How does a small protein grip a surface that mixes oily side chains on its strands with polar, lysine-rich loops? The former invite close packing, while the latter offer hydrogen bonds and charges that water also competes for. This is the problem posed by septation protein SpoVG from the Bacteroidota/Chlorobiota group, and the binder here is a nanobody.

Target sequence: MRVLNMKKFSGSNHLRAFFDVETTEEITIKGFKIADGKNGLFIAPPSDQDKNDKKKYWDKVKMPRELKEKLTTMALAEYEKLSG

Starting nanobody: QVQLAETGGGLVQPGGARTLSCAASESFLIFYSMGWYRQAPGKPRELVAEISSNGTTNYGDSLKGRFTISRDNAANTVNLQMNNLAPEDTALYYCNAALRVGPELFDYWGQGTQVTVSS

Residues are numbered sequentially along each chain, without an antibody numbering scheme, and CDR1 to CDR3 are the nanobody's binding loops. All structures and changes in binding come from computation, with nothing measured at the bench. Each step makes one or more replacements in the current lead, the best design so far.

## Step 1: Y108L

The binder's Y108, in CDR3, hydrogen-bonds to the target's H14. How does Y108L stack up against the starting design in predicted binding?

It falls behind, and no reliable pose emerges. Leucine cannot make that hydrogen bond, which may explain the loss, though the aromatic ring goes too. Y108 stays.

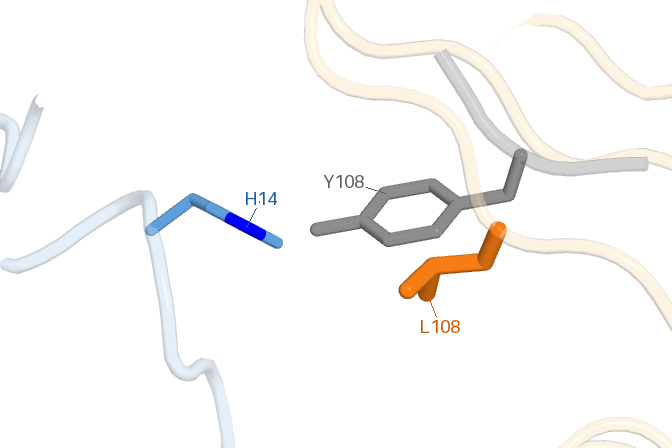
Y108L beside the target's H14, with the old side chain gray, the new one orange and target residues blue. Dashes in these pictures mark polar contacts in a single prediction; the description keeps to bonds found in a majority of the models.

## Step 2: E26D

In CDR1, E26 hydrogen-bonds to the target's S12. True or false: E26D would cost the binder some predicted binding.

False; it gains, and becomes the current lead. D26 keeps the bond, packs against S12 and adds a bond to the backbone of the target's N13. The binder's V2 now meets N13, and its S27 pairs backbones with the target's G11. The shorter acid probably lets the two loops draw closer.

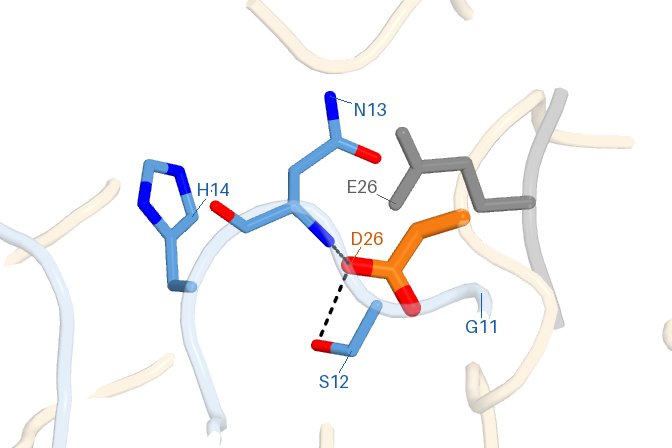
E26D with the target's G11, S12, N13 and H14, the old binder overlaid on the new pose.

## Step 3: Y32W/G102T

Y32 in CDR1 only grazes the target's H14, while G102 in CDR3 bonds through its backbone to the target's Y57. Does Y32W/G102T weaken the modelled interaction?

Yes, severely, leaving no trustworthy pose, and the pair is dropped. Threonine may restrict a backbone that needs glycine's freedom, or tryptophan may fit poorly; this step cannot tell which.

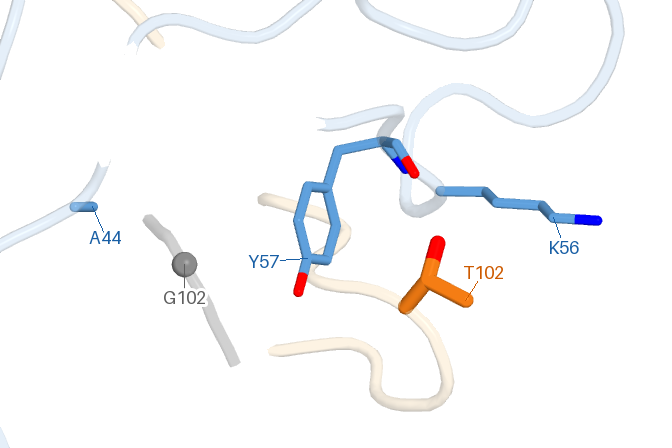
G102T overlaid on the earlier pose, with the target's A44, K56 and Y57.

## Step 4: S27Q/S33F

Within CDR1, S27 packs and hydrogen-bonds against the target's G11, and S33 bonds to the target's Q49 and touches K54. Would you expect S27Q/S33F to help, hurt or leave binding unchanged?

It helps in the prediction, and both replacements join the current lead. Q27 keeps the backbone pairing with G11, while F33 lies against the target's Q49, D53 and K54. The binder's T56 and N58 reach the target's K51, although its E104 lets go of G37 and K38. A ring can cover the carbon-rich stems of polar side chains, a plausible benefit, but this step alone cannot divide the credit.

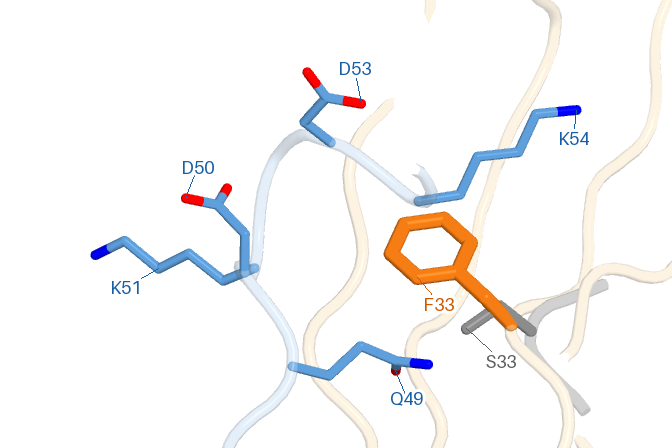
S33F among the target's Q49, D50, K51, D53 and K54.

## Step 5: F28L

F28 in CDR1 rests on the target's F9, G11 and S12. Where does F28L stand against the current lead in computed binding?

Roughly level, so F28 is kept. Leucine still covers F9 and S12, though it misses G11, and the binder's L99 loses touch with the target's H14. A smaller hydrophobic group apparently suffices here.

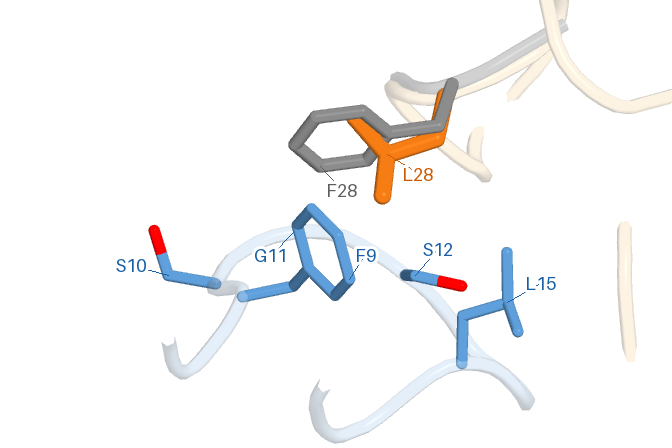
F28L with the target's F9, S10, G11, S12 and L15.

## Step 6: Y32I/N58H

Y32 brushes the target's H14, and N58 in CDR2 hydrogen-bonds to the target's N52 and the backbone of K51. True or false: Y32I/N58H would give up predicted binding.

True, a great deal, and neither is kept. I32 touches the target's Q49, and H58 packs on N52 without the old bonds. The binder shifts, gaining a salt bridge from its E50 to the target's K54 but losing the hold of its Q1, V2 and D26 on S12 and N13. Either replacement could be responsible.

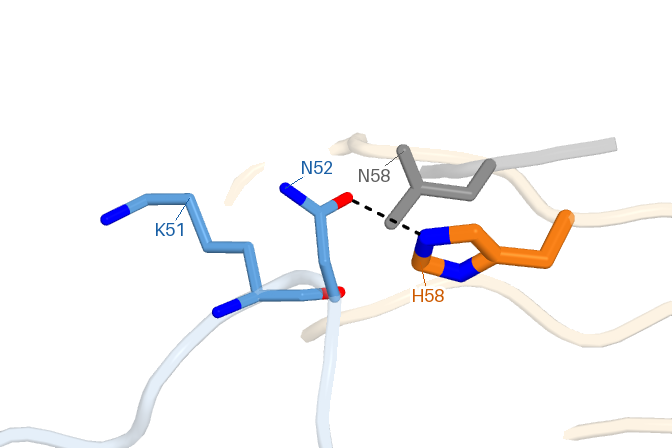
N58H beside the target's K51 and N52.

## Step 7: L99F

L99 in CDR3 sits against the target's H14 and L15. Does L99F loosen the predicted interaction?

Yes, so leucine stays. F99 keeps H14 but loses L15, and renewed contact between the binder's E104 and the target's G37 and K38 does not compensate. A flat ring probably fits this spot less well than a branched chain.

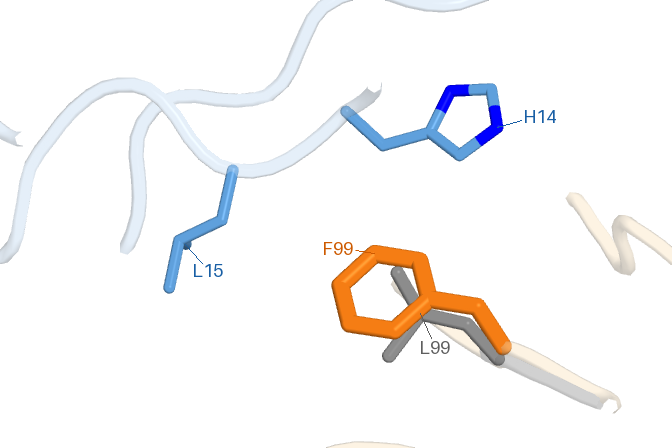
L99F with the target's H14 and L15.

## Step 8: F33H/F106M

F33 lies on the target's Q49, D53 and K54, and F106 in CDR3 on the target's H14 and G37. How would you rate the predicted effect of F33H/F106M: helpful, harmful or neutral?

Very harmful, with no dependable pose, and both phenylalanines stay. Histidine is more polar and methionine more flexible, so either patch, or both, may have lost its packing.

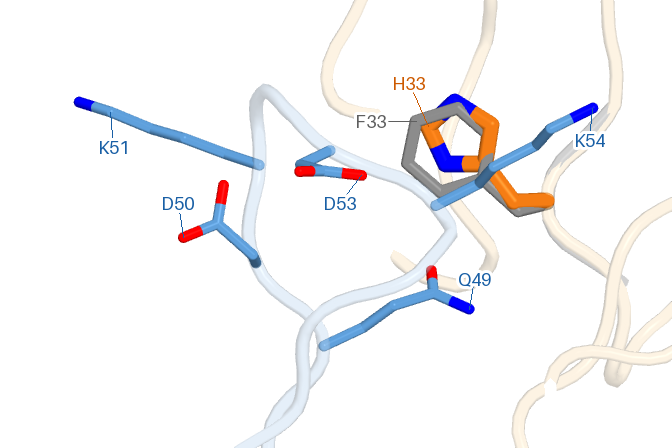
F33H overlaid on the earlier pose, with the target's Q49, D50, K51, D53 and K54.

## Step 9: D26N

D26 hydrogen-bonds to the target's S12 and the backbone of N13. How does D26N compare with the current lead in modelled binding?

It trails far behind and is discarded. N26 finds no steady partner, and the binder's V2 and Q27 come away from the target's N13 and G11. Asparagine is nearly the same size, so the likely requirement is the charged carboxylate, a strong acceptor for hydroxyl and backbone NH groups.

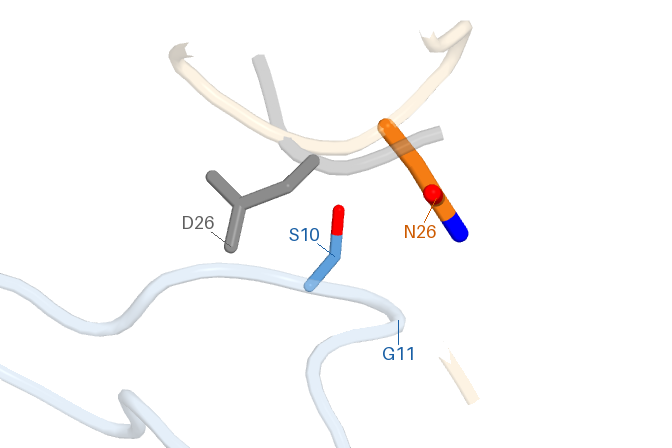
D26N with the target's S10 and G11, the old binder overlaid on the new pose.

## Step 10: Y32S/V101A

Y32 skims the target's H14, while V101 in CDR3 packs on the target's A35 and F42. True or false: Y32S/V101A would lower predicted binding.

True, sharply, and the current lead stands. S32 touches the target's Q49, A101 barely reaches K33, A35, F42 and A44, and the binder slides off S12 and N13 much as in step 6. Alanine may underfill the strand surface. Yet both shifted designs lack Y32, so that tyrosine might support the pose, though it has not been replaced alone.

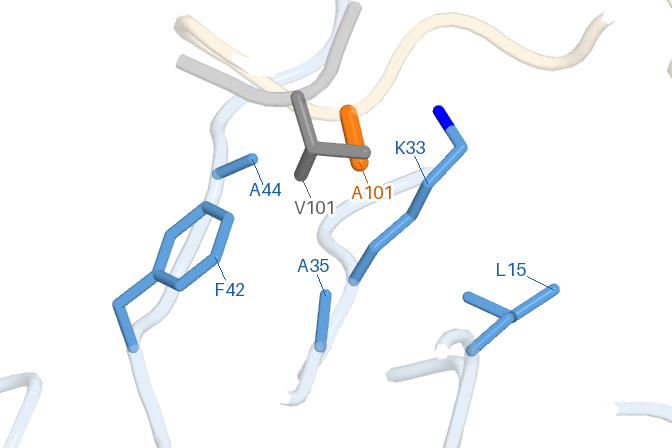
V101A with the target's L15, K33, A35, F42 and A44.

## Step 11: E50Q

E50 in CDR2 makes only glancing contact with the target's K51 and N52. Does E50Q weaken the computed interaction?

No, it tightens it, and this variant becomes the current lead. Q50 hydrogen-bonds to the backbone of N52, which the binder's F33 now also touches, while its N58 loses the bond to K51. Glutamine can donate a hydrogen bond where glutamate normally cannot, which may matter more than holding a negative charge near lysines.

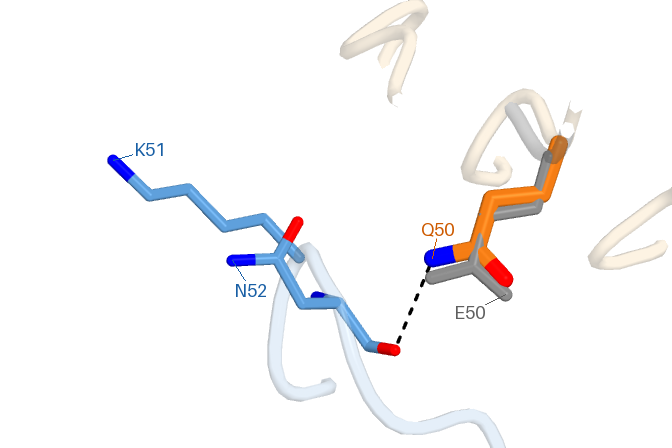
E50Q beside the target's K51 and N52.

## Step 12: F106D

F106 spans the target's H14, G37 and F42. Is F106D predicted to help, hurt or make no difference?

It hurts badly, giving no credible pose, and is rejected. Aspartate probably covers too little of this patch and is costly to pull out of water.

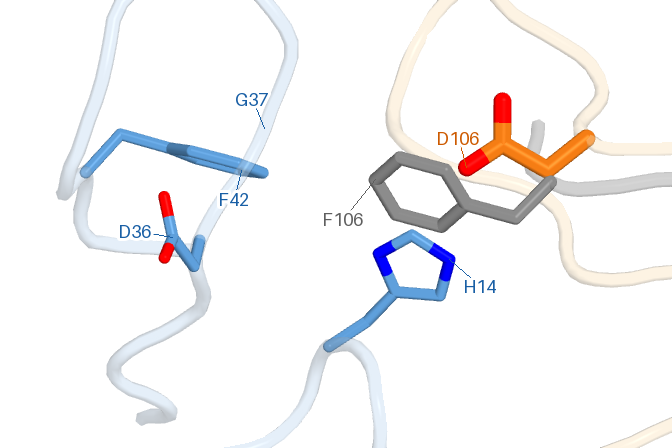
F106D overlaid on the earlier pose, with the target's H14, D36, G37 and F42.

## Step 13: T56V

T56 in CDR2 leans on the target's K51. How does T56V measure up to the current lead in predicted binding?

About even, and threonine is retained. Valine has a similar shape and makes the same contact, suggesting that the hydroxyl contributes little.

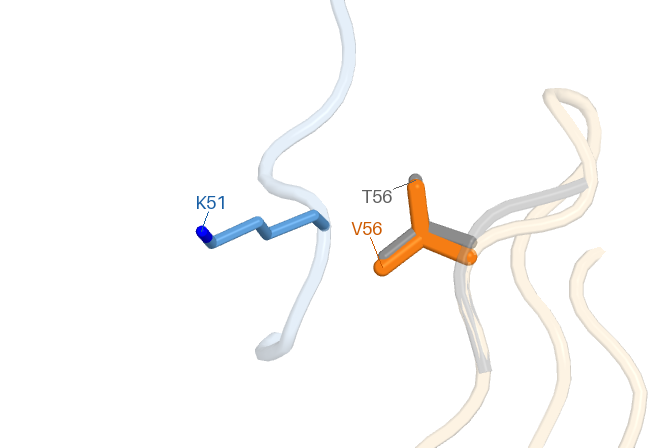
T56V beside the target's K51.

## Step 14: F33S

F33 now contacts the target's Q49 and the loop from K51 to K54. True or false: F33S would reduce modelled binding.

True, by a wide margin, so F33 remains. Serine bonds to Q49 and touches K54 but leaves the rest uncovered. The binder's Q50, T56 and F106 lose the target's N52, K51 and F42 respectively, despite some new contacts elsewhere. Made alone, this reversal shows the ring's value in the current lead, probably as a platform for the target's loop.

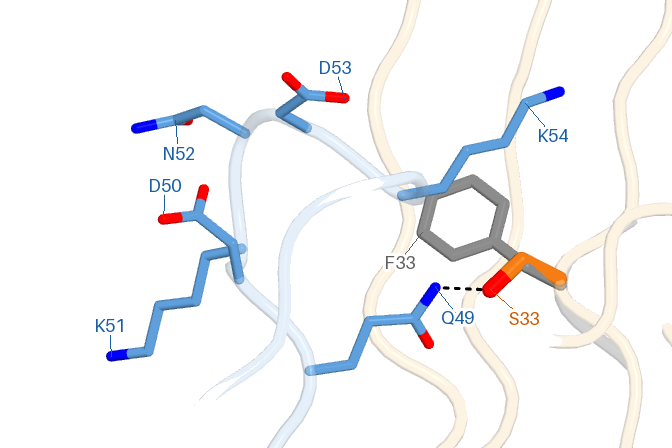
F33S with the target's Q49, D50, K51, N52, D53 and K54.

## Step 15: D26R

D26 holds the target's S12 and N13 through hydrogen bonds. Is the predicted interaction any weaker with D26R?

Yes, much weaker, and aspartate stays. R26 makes no lasting contact, and the binder's Q1, V2 and Q27 lose their links to the target's N13 and G11. A long, positive donor seems ill suited to a site that takes a short acceptor.

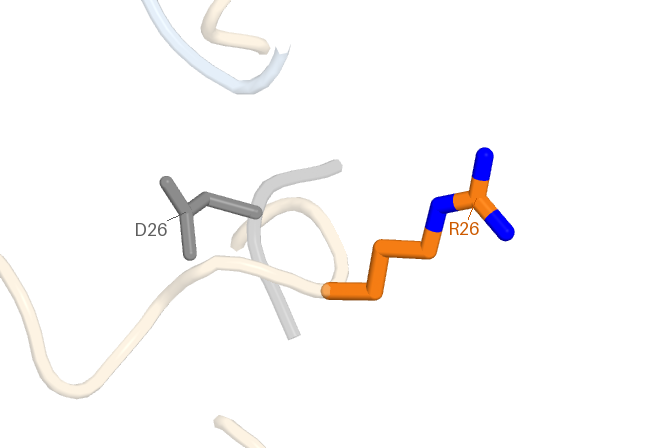
D26R, with the old binder overlaid on the new pose.

## Step 16: F106T

F106 packs against the target's H14, G37 and F42. What is your rating of F106T for computed binding: gain, loss or neutral?

A large loss, with no convincing pose, so it is set aside. Threonine is uncharged, so charge alone is unlikely to explain step 12. Both replacements remove a broad hydrophobic face.

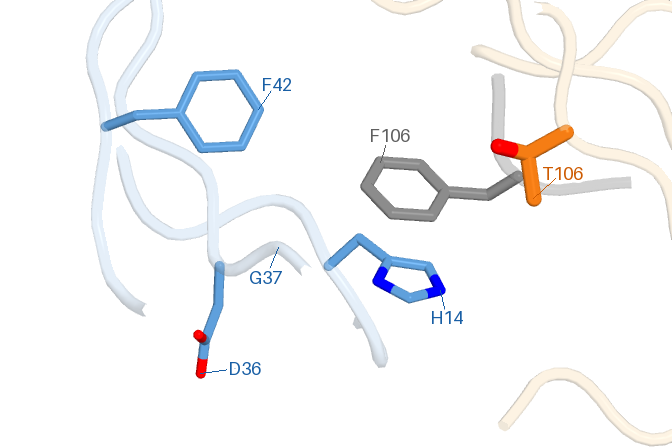
F106T overlaid on the earlier pose, with the target's H14, D36, G37 and F42.

## Step 17: D26R/L99E

D26 bonds to the target's S12 and N13, and L99 packs on the target's H14 and L15. Where does D26R/L99E place against the current lead in predicted binding?

Far behind, without a reliable pose, and it is not carried forward. D26R was already very damaging alone. An acid beside L15 may add to the harm, but the effect of L99E cannot be separated.

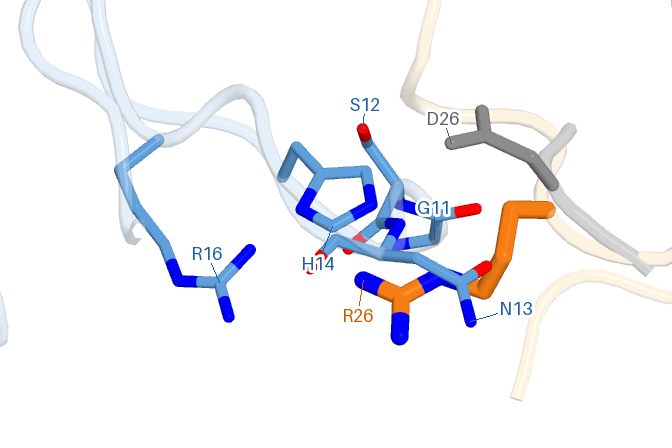
D26R overlaid on the earlier pose, with the target's G11, S12, N13, H14 and R16.

## Step 18: E104N

E104 in CDR3 rests against the target's F42. True or false: E104N would sacrifice predicted binding.

True, and heavily; no pose can be trusted, and E104 stays. Its modest contact does not explain so large a loss. Asparagine might be too short to reach F42, or the negative charge might matter near the target's K38.

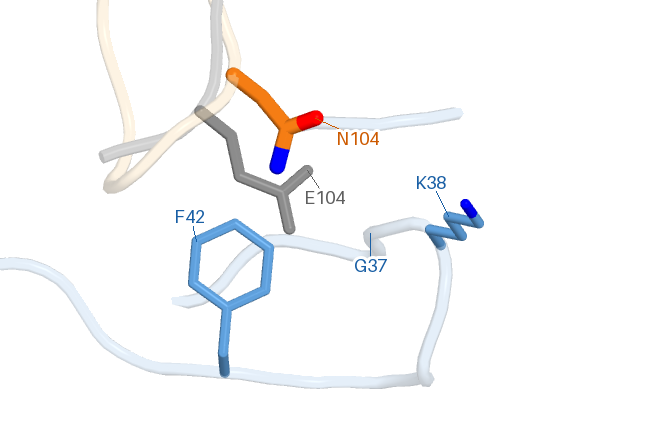
E104N with the target's G37, K38 and F42.

## What this target wants

The best design carries E26D/S27Q/S33F/E50Q. It is predicted to bind far better than the starting nanobody, with moderate confidence in the modelled interface.

Final nanobody: QVQLAETGGGLVQPGGARTLSCAASDQFLIFYFMGWYRQAPGKPRELVAQISSNGTTNYGDSLKGRFTISRDNAANTVNLQMNNLAPEDTALYYCNAALRVGPELFDYWGQGTQVTVSS

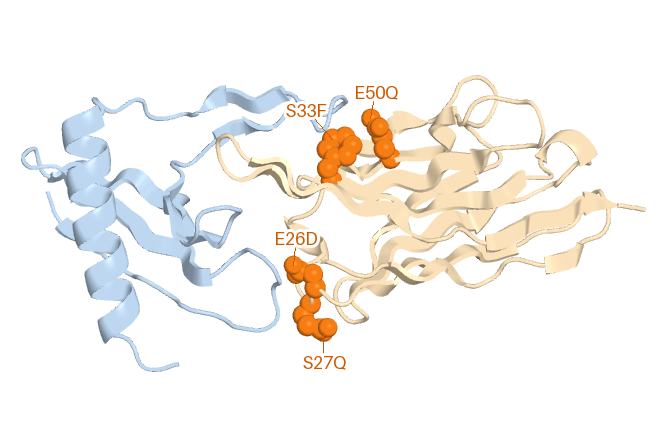
The final complex, with the target pale blue, the binder pale orange and side chains that differ from the start as orange spheres.

At the target's G11 to N13 loop, the predictions favor a short acid at binder position 26, with backbone pairing from position 27. Glutamate does less well at 26, and asparagine and arginine far worse.

Across the target's H14, L15, G37 and F42, they favor phenylalanine at binder position 106, leucine at 99 and a hydrogen-bonding tyrosine at 108, along with glutamate at 104. Avoid small polar residues at 106, phenylalanine at 99, leucine at 108 and asparagine at 104.

Along the target's Q49 to K54 stretch, they favor phenylalanine over serine at binder position 33 and a neutral hydrogen-bond donor at 50. Binder positions 28 and 56 tolerate the conservative replacements tried. The binder's Y32, N58, V101 and G102 are best left in place, although the evidence for each comes only from paired replacements.